The target is an HU family DNA-binding protein from Parabacteroides: MTKTELVQRIAEDTGQKATQVKRTVEALLGIVSDTLNEGSEIRFHNFGALHPWIQIERMARNPKTGVAVKIPRRVSVKFRPGTKLLKVLNK

The starting binder is an antibody Fv: VH: EVQLVESGGGLVQPGGSLRLSCAASEFTVDDYFMSWVRQAPGKGLEWVSVIQLMGKTKYADSVKGRFTISRDNSKNTLYLQMNSLRAEDTGVYYCAREYPFYLDYWGQGTLVTVSS VL: DIQMTQSPSSLSASVGDRVTITCQASQDTDDYPNWYQQKPGKAPKLLIFDADNLRTGVPSRFSASGSGTDFTFTISSLQPEDIATYYCHQSDSYAFTFGQGTRLEIK

Modelled complex:
């Protein structure tokens, strides 16, 4: 499912206009991105949480060439599913 | 092995200040959320503060405006600056590493006594 | 703030007994609480995180369960080394909060 399909489905389910739903979804994603960029978490009650985490600097090998490559320290994101979501997925 | 060692506790009068330190080994303090948790004598655990990635901080209501959490990556050390100390701030102060959202490693604690 | 009400406050049991400690959240949470063990004069240690995951090296006699606002920590067969105070910890939101603790002793 793409963002466009999700927006359309939300508009159908709620009776709202697709253009309004699109603005709201884009605002949500922007706020989630800004929150994670600040190094903080965002929690969706009864669904799960997104939080930043650090992939530490390390040395690895390029799997095609075998040459040593420095993997720089990076900020990444993890999703932690909530118990209610896990119950839905494992009835 | 991950280790956390607190220091800087002691006896202080009400209204006084202390700075606690927590030296970390085997990991970088900037790479984790880091927390302070305190325990009054004979009482339970009370979360005090967290410093998150990029330096965002949160505080328990009981310490907001009086305590400041910080860290120094060059020394790999977490700090808690405690100002305007009150008798109810008396306790053992633990630093703890947070892997969101649980405290996986704890220091041994440092005692703060606020008494006249 | 989410408050955690832990019971009992103290408990005395015999070696081999099944021990049950309960923790009640003041509102629904997304996650089960984490559980910590604190031996006298020592720092707390994480036993159970992320609902029912045992930390590496924690014996299988420790478990946790629950639903809604009611959560249970269980020692299936009490051992002498399990003498400690146990805390539940809600991490669903900041400020984090802990239960009042349950002091466990051997009869």
């Amino acid at each position: 499912m793409t963002k466009t399909e999700l927006v359309q489905r939300i508009a159908e389910d709620t009776g709202q206009k697709a253009t309004q739903v699109k603005r709201t979804v884009e605002a949500l994603l922007g706020i989630v991105s800004d929150t994670l960029n600040e190094g903080s978490e965002i929690r969706f009650h009864n669904f799960g949480a997104l939080h930043p985490w650090i992939q530490i600097e390390r040395m690895a090998r390029n799997p095609k060439t075998g040459v040593a490559v420095k993997i720089p320290r990076r900020v990444s994101v993890k999703f932690r599913p909530g118990t209610k979501l896990l119950k839905v997925l494992n009835k | 092995e991950v280790q956390l060692v607190e220091s800087g506790g002691g006896l202080v009068q009400p209204g006084g200040s202390l700075r606690l330190s927590c030296a970390a080994s085997e990991f970088t303090v900037d790479d984790y959320f880091m927390s302070w948790v305190r325990q009054a004598p004979g009482k339970g655990l009370e979360w005090v503060s967290v410093i998150q990635l990029m330096g965002k901080t949160k505080y328990a209501d009981s310490v907001k405006g009086r305590f400041t959490i910080s860290r120094d990556n060059s020394k790999n050390t977490l700090y808690l600056q405690m100002n305007s100390l009150r008798a109810e701030d008396t306790g053992v102060y633990y630093c703890a590493r947070e892997y969101p959202f649980y405290l996986d490693y704890w220091g041994q604690g440092t005692l703060v006594t606020v008494s006249s | 703030d989410i408050q955690m009400t832990q019971s009992p406050s103290s408990l005395s049991a015999s070696v081999g007994d099944r021990v049950t400690i309960t923790c009640q959240a003041s509102q629904d949470t997304d996650d089960y609480p984490n559980w910590y063990q604190q031996k006298p004069g020592k720092a707390p240690k994480l036993l159970i995180f992320d609902a029912d995951n045992l930390r590496t090296g924690v014996p299988s006699r420790f478990s946790a369960s629950g639903s809604g606002t009611d959560f249970t920590f269980t020692i299936s067969s009490l051992q002498p080394e399990d003498i400690a105070t146990y805390y539940c910890h809600q991490s669903d939101s900041y400020a984090f909060t802990f239960g009042q603790g349950t002091r466990l002793e051997i009869k």

The site is mostly strands and loops, combining acidic E38 and E41, basic R43, R73 and R80, and a largely nonpolar stretch from H51 to I54. Binder residues are marked HC (heavy chain) or LC (light chain) and numbered sequentially along each chain; unmarked residues are the target's. All structures and binding changes here are computed predictions, not observations. The parent sequence is the best design so far.

## Mutant 1

HC M54 rests against E38 and G39, and HC P100 against H51. Is binding lower or higher after HC M54->F + HC P100->F?

Prediction: Higher, so both are kept. HC F54 adds N37 and V75 to its contacts, while HC F100 adds W53, K78 and a backbone hydrogen bond to R80. The rings probably cover more surface, though either could account for the gain.

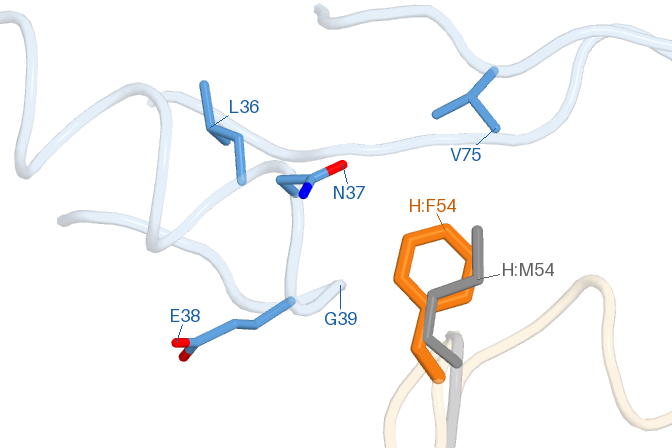
HC M54->F beside L36 to G39 and V75, with the old side chain gray, the new one orange and target residues blue. Dashes in these pictures mark polar contacts in a single prediction; a bond that most other predictions lack is treated as absent in the text.

## Mutant 2

HC D31 touches I54 and forms a salt bridge with R73; LC S93 grazes R43. True or false: HC D31->Y + LC S93->I changes binding very little?

Prediction: False; binding deteriorates. No reliable bound structure emerges, but losing the charge opposite R73 is a plausible cause.

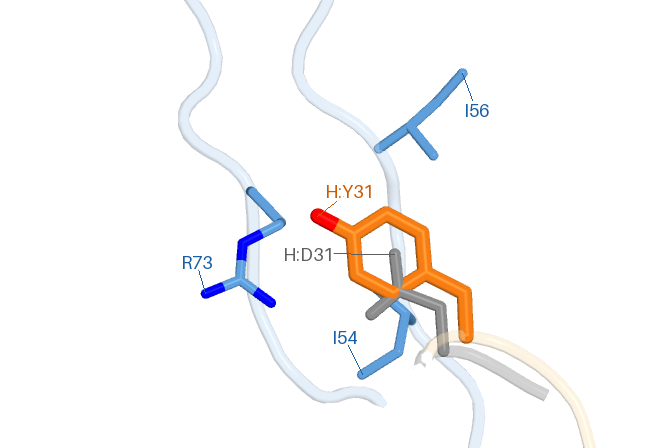
HC D31->Y near I54, I56 and R73.

## Mutant 3

HC F33 contacts G39, H51 and P52, the LC D92 backbone hydrogen-bonds to R43, and LC Y94 brushes E41 and R43. Is HC F33->L + LC D92->Y + LC Y94->F a tighter or looser binder?

Prediction: Far looser, with no dependable placement. Removing the ring that meets H51 may contribute.

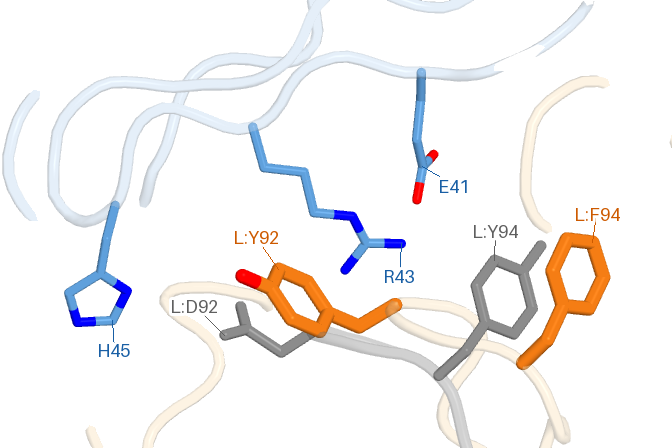
LC D92->Y + LC Y94->F near E41, R43 and H45.

## Mutant 4

HC K58 forms a salt bridge with E41, and LC S93 just reaches R43. Does HC K58->L + LC S93->K damage binding?

Prediction: It does. The geometry is uncertain, but removing a charge pair and putting lysine near R43 could both hurt.

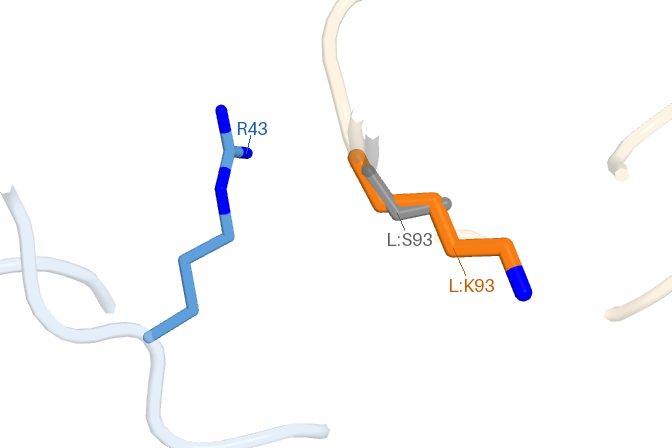
LC S93->K near R43.

## Mutant 5

HC F33 still lies against G39, H51 and P52, and the LC D92 backbone bonds to R43. Is there any benefit from HC F33->Y + LC D92->Y?

Prediction: Yes, and both join the parent sequence. HC Y33 keeps H51 and hydrogen-bonds to E41 and the G39 and E41 backbones, suggesting that its hydroxyl suits this polar edge. LC Y92 retains the backbone bond, leans on R43 and hydrogen-bonds to H45. Mutant 3 shared LC Y92, so its loss probably came from its other substitutions.

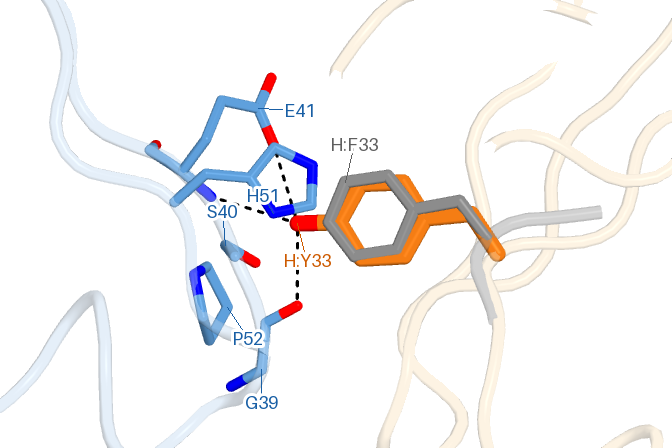
HC F33->Y among G39, S40, E41, H51 and P52.

## Mutant 6

HC Y33 holds G39, E41 and H51, while LC T29 skims H45. LC D30 hydrogen-bonds to the N46, F47, T83 and K84 backbones, and LC D31 pairs with R43 and R80. Does binding fall or rise after HC Y33->W + LC T29->V + LC D30->S + LC D31->E?

Prediction: It falls sharply, leaving no trustworthy complex. Hydrogen-bond networks on both binder chains may be disrupted at once.

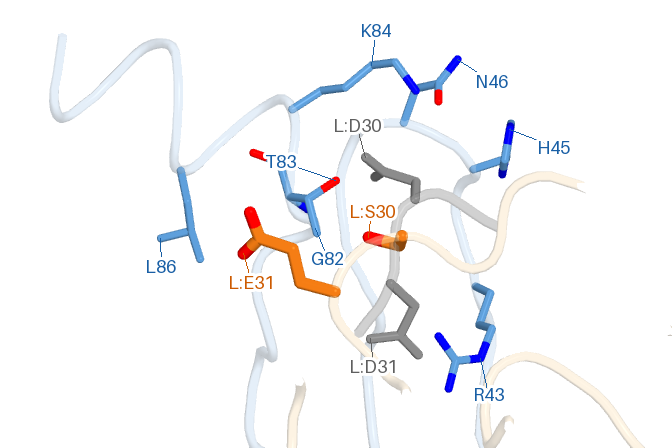
LC D30->S + LC D31->E, overlaid on the parent's pose, near R43, N46, T83 and K84.

## Mutant 7

HC K58 and LC Y94 now only graze E41. True or false: HC K58->R + LC Y94->D makes little difference?

Prediction: False; binding weakens. Neither new residue holds a lasting contact, and hydrogen bonds from HC Q52 to E41 and LC Y92 to R43 disappear. An acid near E41 may unsettle its neighbors.

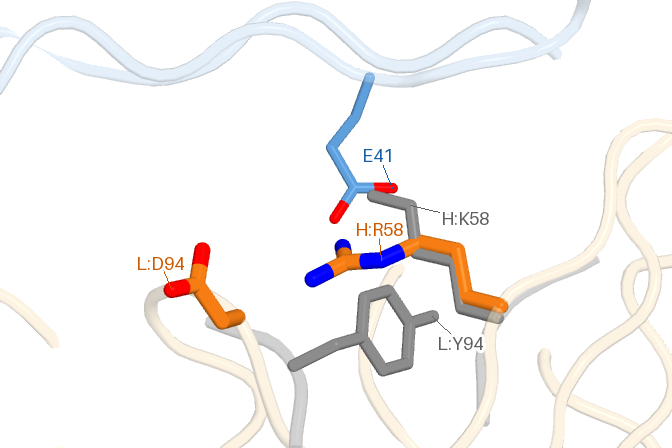
HC K58->R + LC Y94->D near E41.

## Mutant 8

HC F54 covers N37, E38, G39 and V75, LC Y32 meets T83, and LC Y94 brushes E41. Does HC F54->Y + LC Y32->R + LC Y94->N bind more tightly or loosely than the parent sequence?

Prediction: More loosely. HC Y54 loses V75, and LC N94 finds no stable partner. LC R32 bonds to the P81 backbone but sits near R80, so repulsion may contribute. LC Y92 also releases R43 and H45.

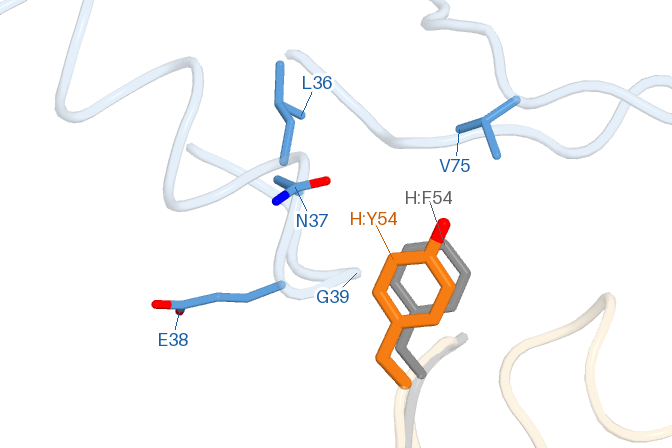
HC F54->Y beside L36 to G39 and V75.

## Mutant 9

LC N53, LC A95 and LC F96 make no persistent target contact. Does LC N53->K + LC A95->P + LC F96->Y harm binding?

Prediction: It doesn't; binding improves, and all three are kept. The replacements make no persistent contact either, so the contacts leave this gain unexplained.

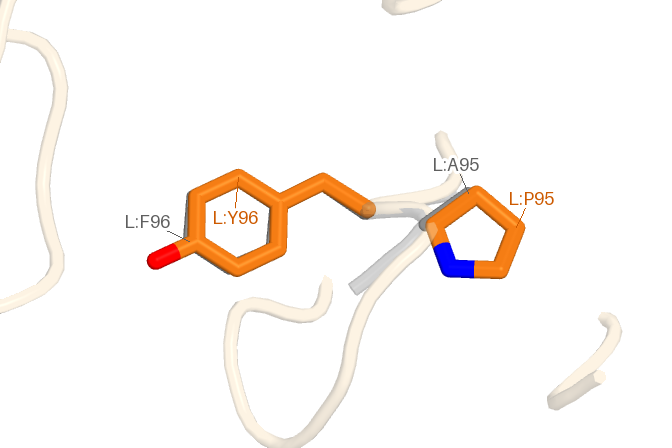
LC A95->P + LC F96->Y, with no target residue close enough to show.

## Mutant 10

HC F54 sits against N37 to G39 and V75, while LC Y92 engages R43 and H45. Is anything gained from HC F54->W + LC Y92->E?

Prediction: No, the pair is a liability. HC W54 bonds to the N37 backbone and reaches I54, which HC L53 loses. LC E92 keeps both hydrogen bonds but no longer lies against R43. The lost packing may outweigh the additions.

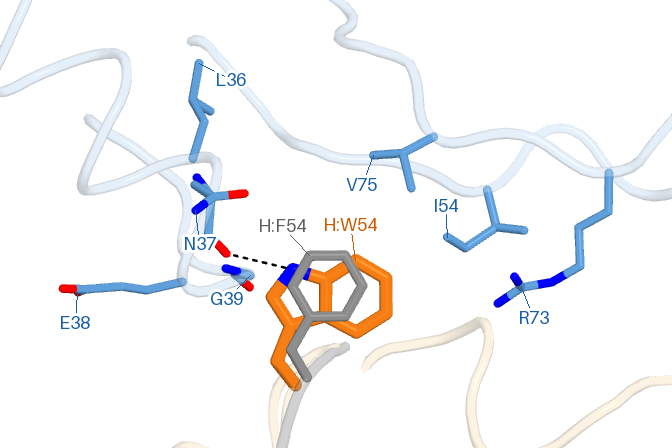
HC F54->W near N37, E38, G39, I54 and V75.

## Mutant 11

HC F100 contacts H51, K78 and R80; HC F101 contacts E41, R43, A49, H51 and R80. LC Y92 holds R43 and H45, and LC Y94 skims E41. Is binding lower or higher after HC F100->H + HC F101->H + LC Y92->R + LC Y94->P?

Prediction: Much lower, without a credible bound arrangement. The smaller, polar histidines may weaken central packing, and arginine may repel R43.

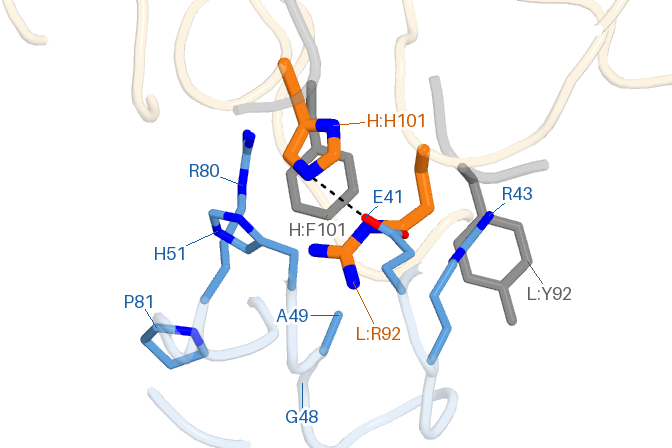
HC F101->H + LC Y92->R near E41, R43, A49, H51 and R80.

## Mutant 12

HC D30 lightly touches R73, as LC T29 does H45; HC T28 and LC P33 have no regular target partner. True or false: HC T28->S + HC D30->E + LC T29->V + LC P33->V leaves binding much the same?

Prediction: False; binding improves, and all four enter the parent sequence. Among them, only HC E30 grazes the target, at R73. The effect may be indirect: LC D28 gains H45 and HC F100 gains W53, although other contacts lapse.

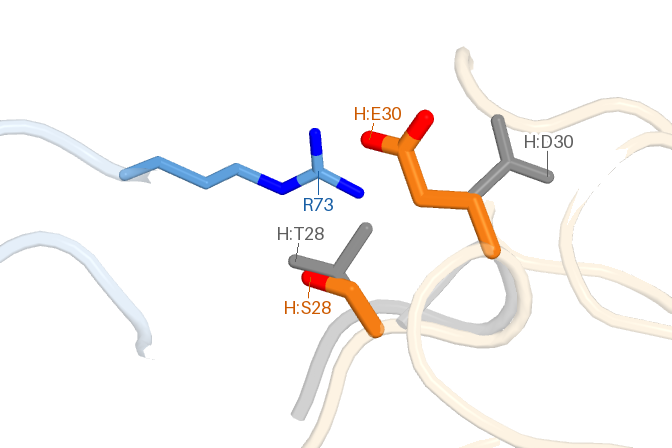
HC T28->S + HC D30->E, shown with R73.

## Mutant 13

HC D31 meets I54 and pairs with R73, and the LC S91 backbone bonds to R43. Is HC D31->A + LC S91->E a tighter or looser binder?

Prediction: Looser. HC A31 touches I56 instead, and LC E91 merely preserves the backbone bond. The missing salt bridge is a likely cost, as is a lost bond from HC Q52 to E41.

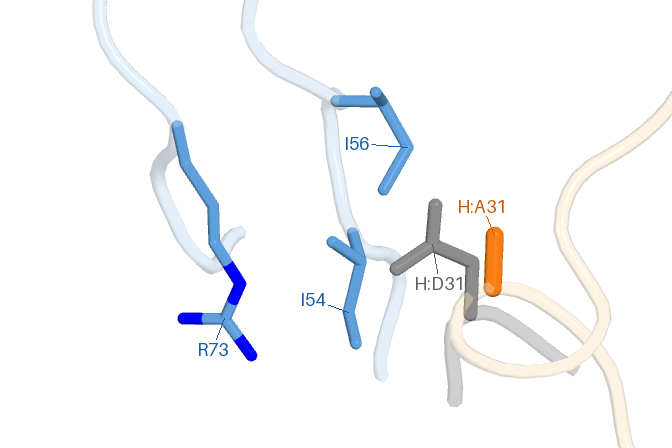
HC D31->A near I54, I56 and R73.

## Mutant 14

HC D31 again contacts I54 and R73, while LC D30 bonds to the N46 backbone. Does HC D31->N + LC D30->P impair binding?

Prediction: It does. HC N31 keeps I54 but offers R73 only a neutral hydrogen bond, and LC P30 trades the N46 bond for contact with H45. Either weakened polar interaction could be responsible.

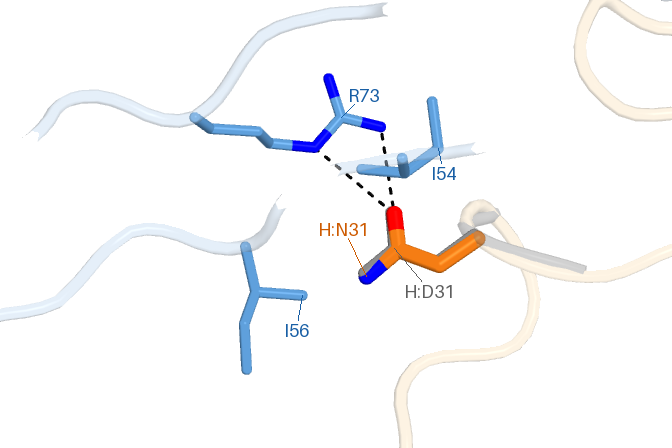
HC D31->N near I54, I56 and R73.

## Mutant 15

HC Y33 engages G39, E41 and H51, and HC Q52 bonds to S40 and E41. LC D30 bonds to N46, and LC Y94 brushes E41. Is there any benefit from HC Y33->S + HC Q52->Y + LC D30->I + LC Y94->N?

Prediction: None; it is a major liability. The binder cannot be placed reliably, perhaps because the network around E41 loses two partners together.

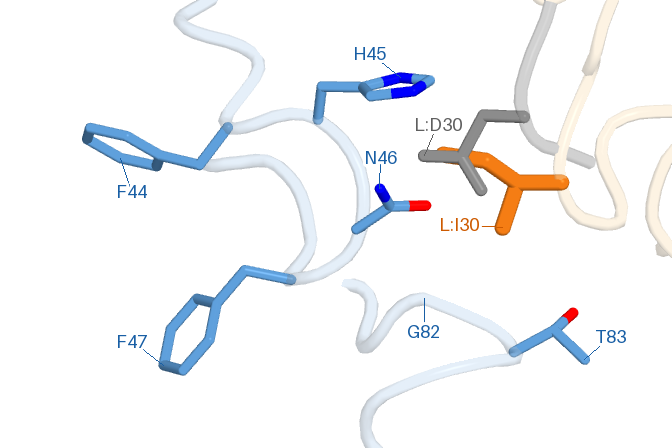
LC D30->I near F44 to F47, G82 and T83.

## Mutant 16

HC Y33 bridges G39, E41 and H51, and HC F54 spans N37 to G39 and V75. Does binding fall or rise after HC Y33->T + HC F54->L?

Prediction: It falls steeply. HC T33 makes no lasting contact, HC L54 retains only E38 and G39, and HC Q52 lets go of S40 and E41. The smaller side chains probably cannot span this surface.

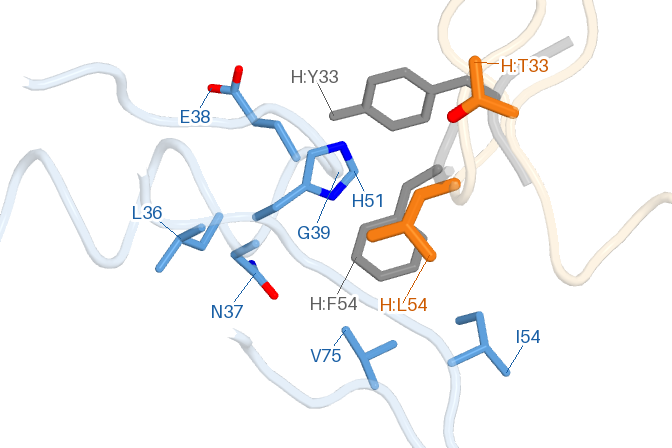
HC Y33->T + HC F54->L near N37, E38, G39, H51 and V75.

## What the predictions favor

Mutant 12 is the best design overall, predicted to bind far better than the start, with moderate confidence in its interface: VH: EVQLVESGGGLVQPGGSLRLSCAASEFSVEDYYMSWVRQAPGKGLEWVSVIQLFGKTKYADSVKGRFTISRDNSKNTLYLQMNSLRAEDTGVYYCAREYFFYLDYWGQGTLVTVSS VL: DIQMTQSPSSLSASVGDRVTITCQASQDVDDYVNWYQQKPGKAPKLLIFDADKLRTGVPSRFSASGSGTDFTFTISSLQPEDIATYYCHQSYSYPYTFGQGTRLEIK

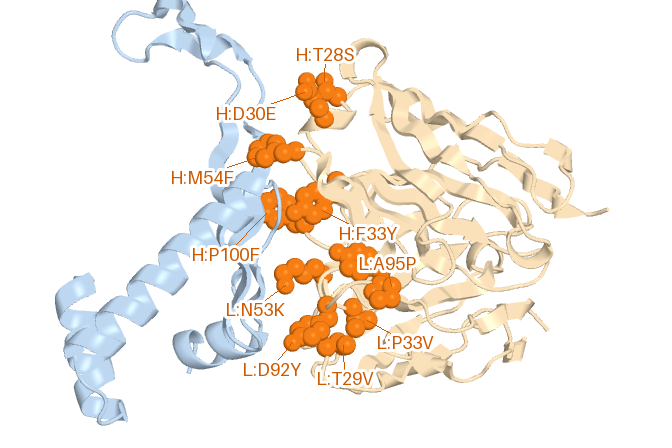
The final complex, with the target pale blue, the binder pale orange and side chains that differ from the start as orange spheres.

The predictions favor aromatic packing surrounded by matched polar groups. Phenylalanines at HC 100 and HC 101 cover the region around H51, and another at HC 54 reaches from N37 to V75. Tyrosine at HC 33 and glutamine at HC 52 hydrogen-bond along G39 to E41, while tyrosine at LC 92 engages R43 and H45.

Around these, the modelled interface pairs opposite charges: HC D31 with R73, LC D31 and LC D50 with R80, and HC K56 with E38. LC D30 adds a hydrogen bond to the N46 backbone.

The predictions argue against removing the acid at HC 31, replacing the favored rings with smaller, bulkier or more polar groups, and placing like charges near E41, R43 or R80. Substitutions outside direct contact can also help. Because every mutant combines substitutions, each preference at a single position remains an inference.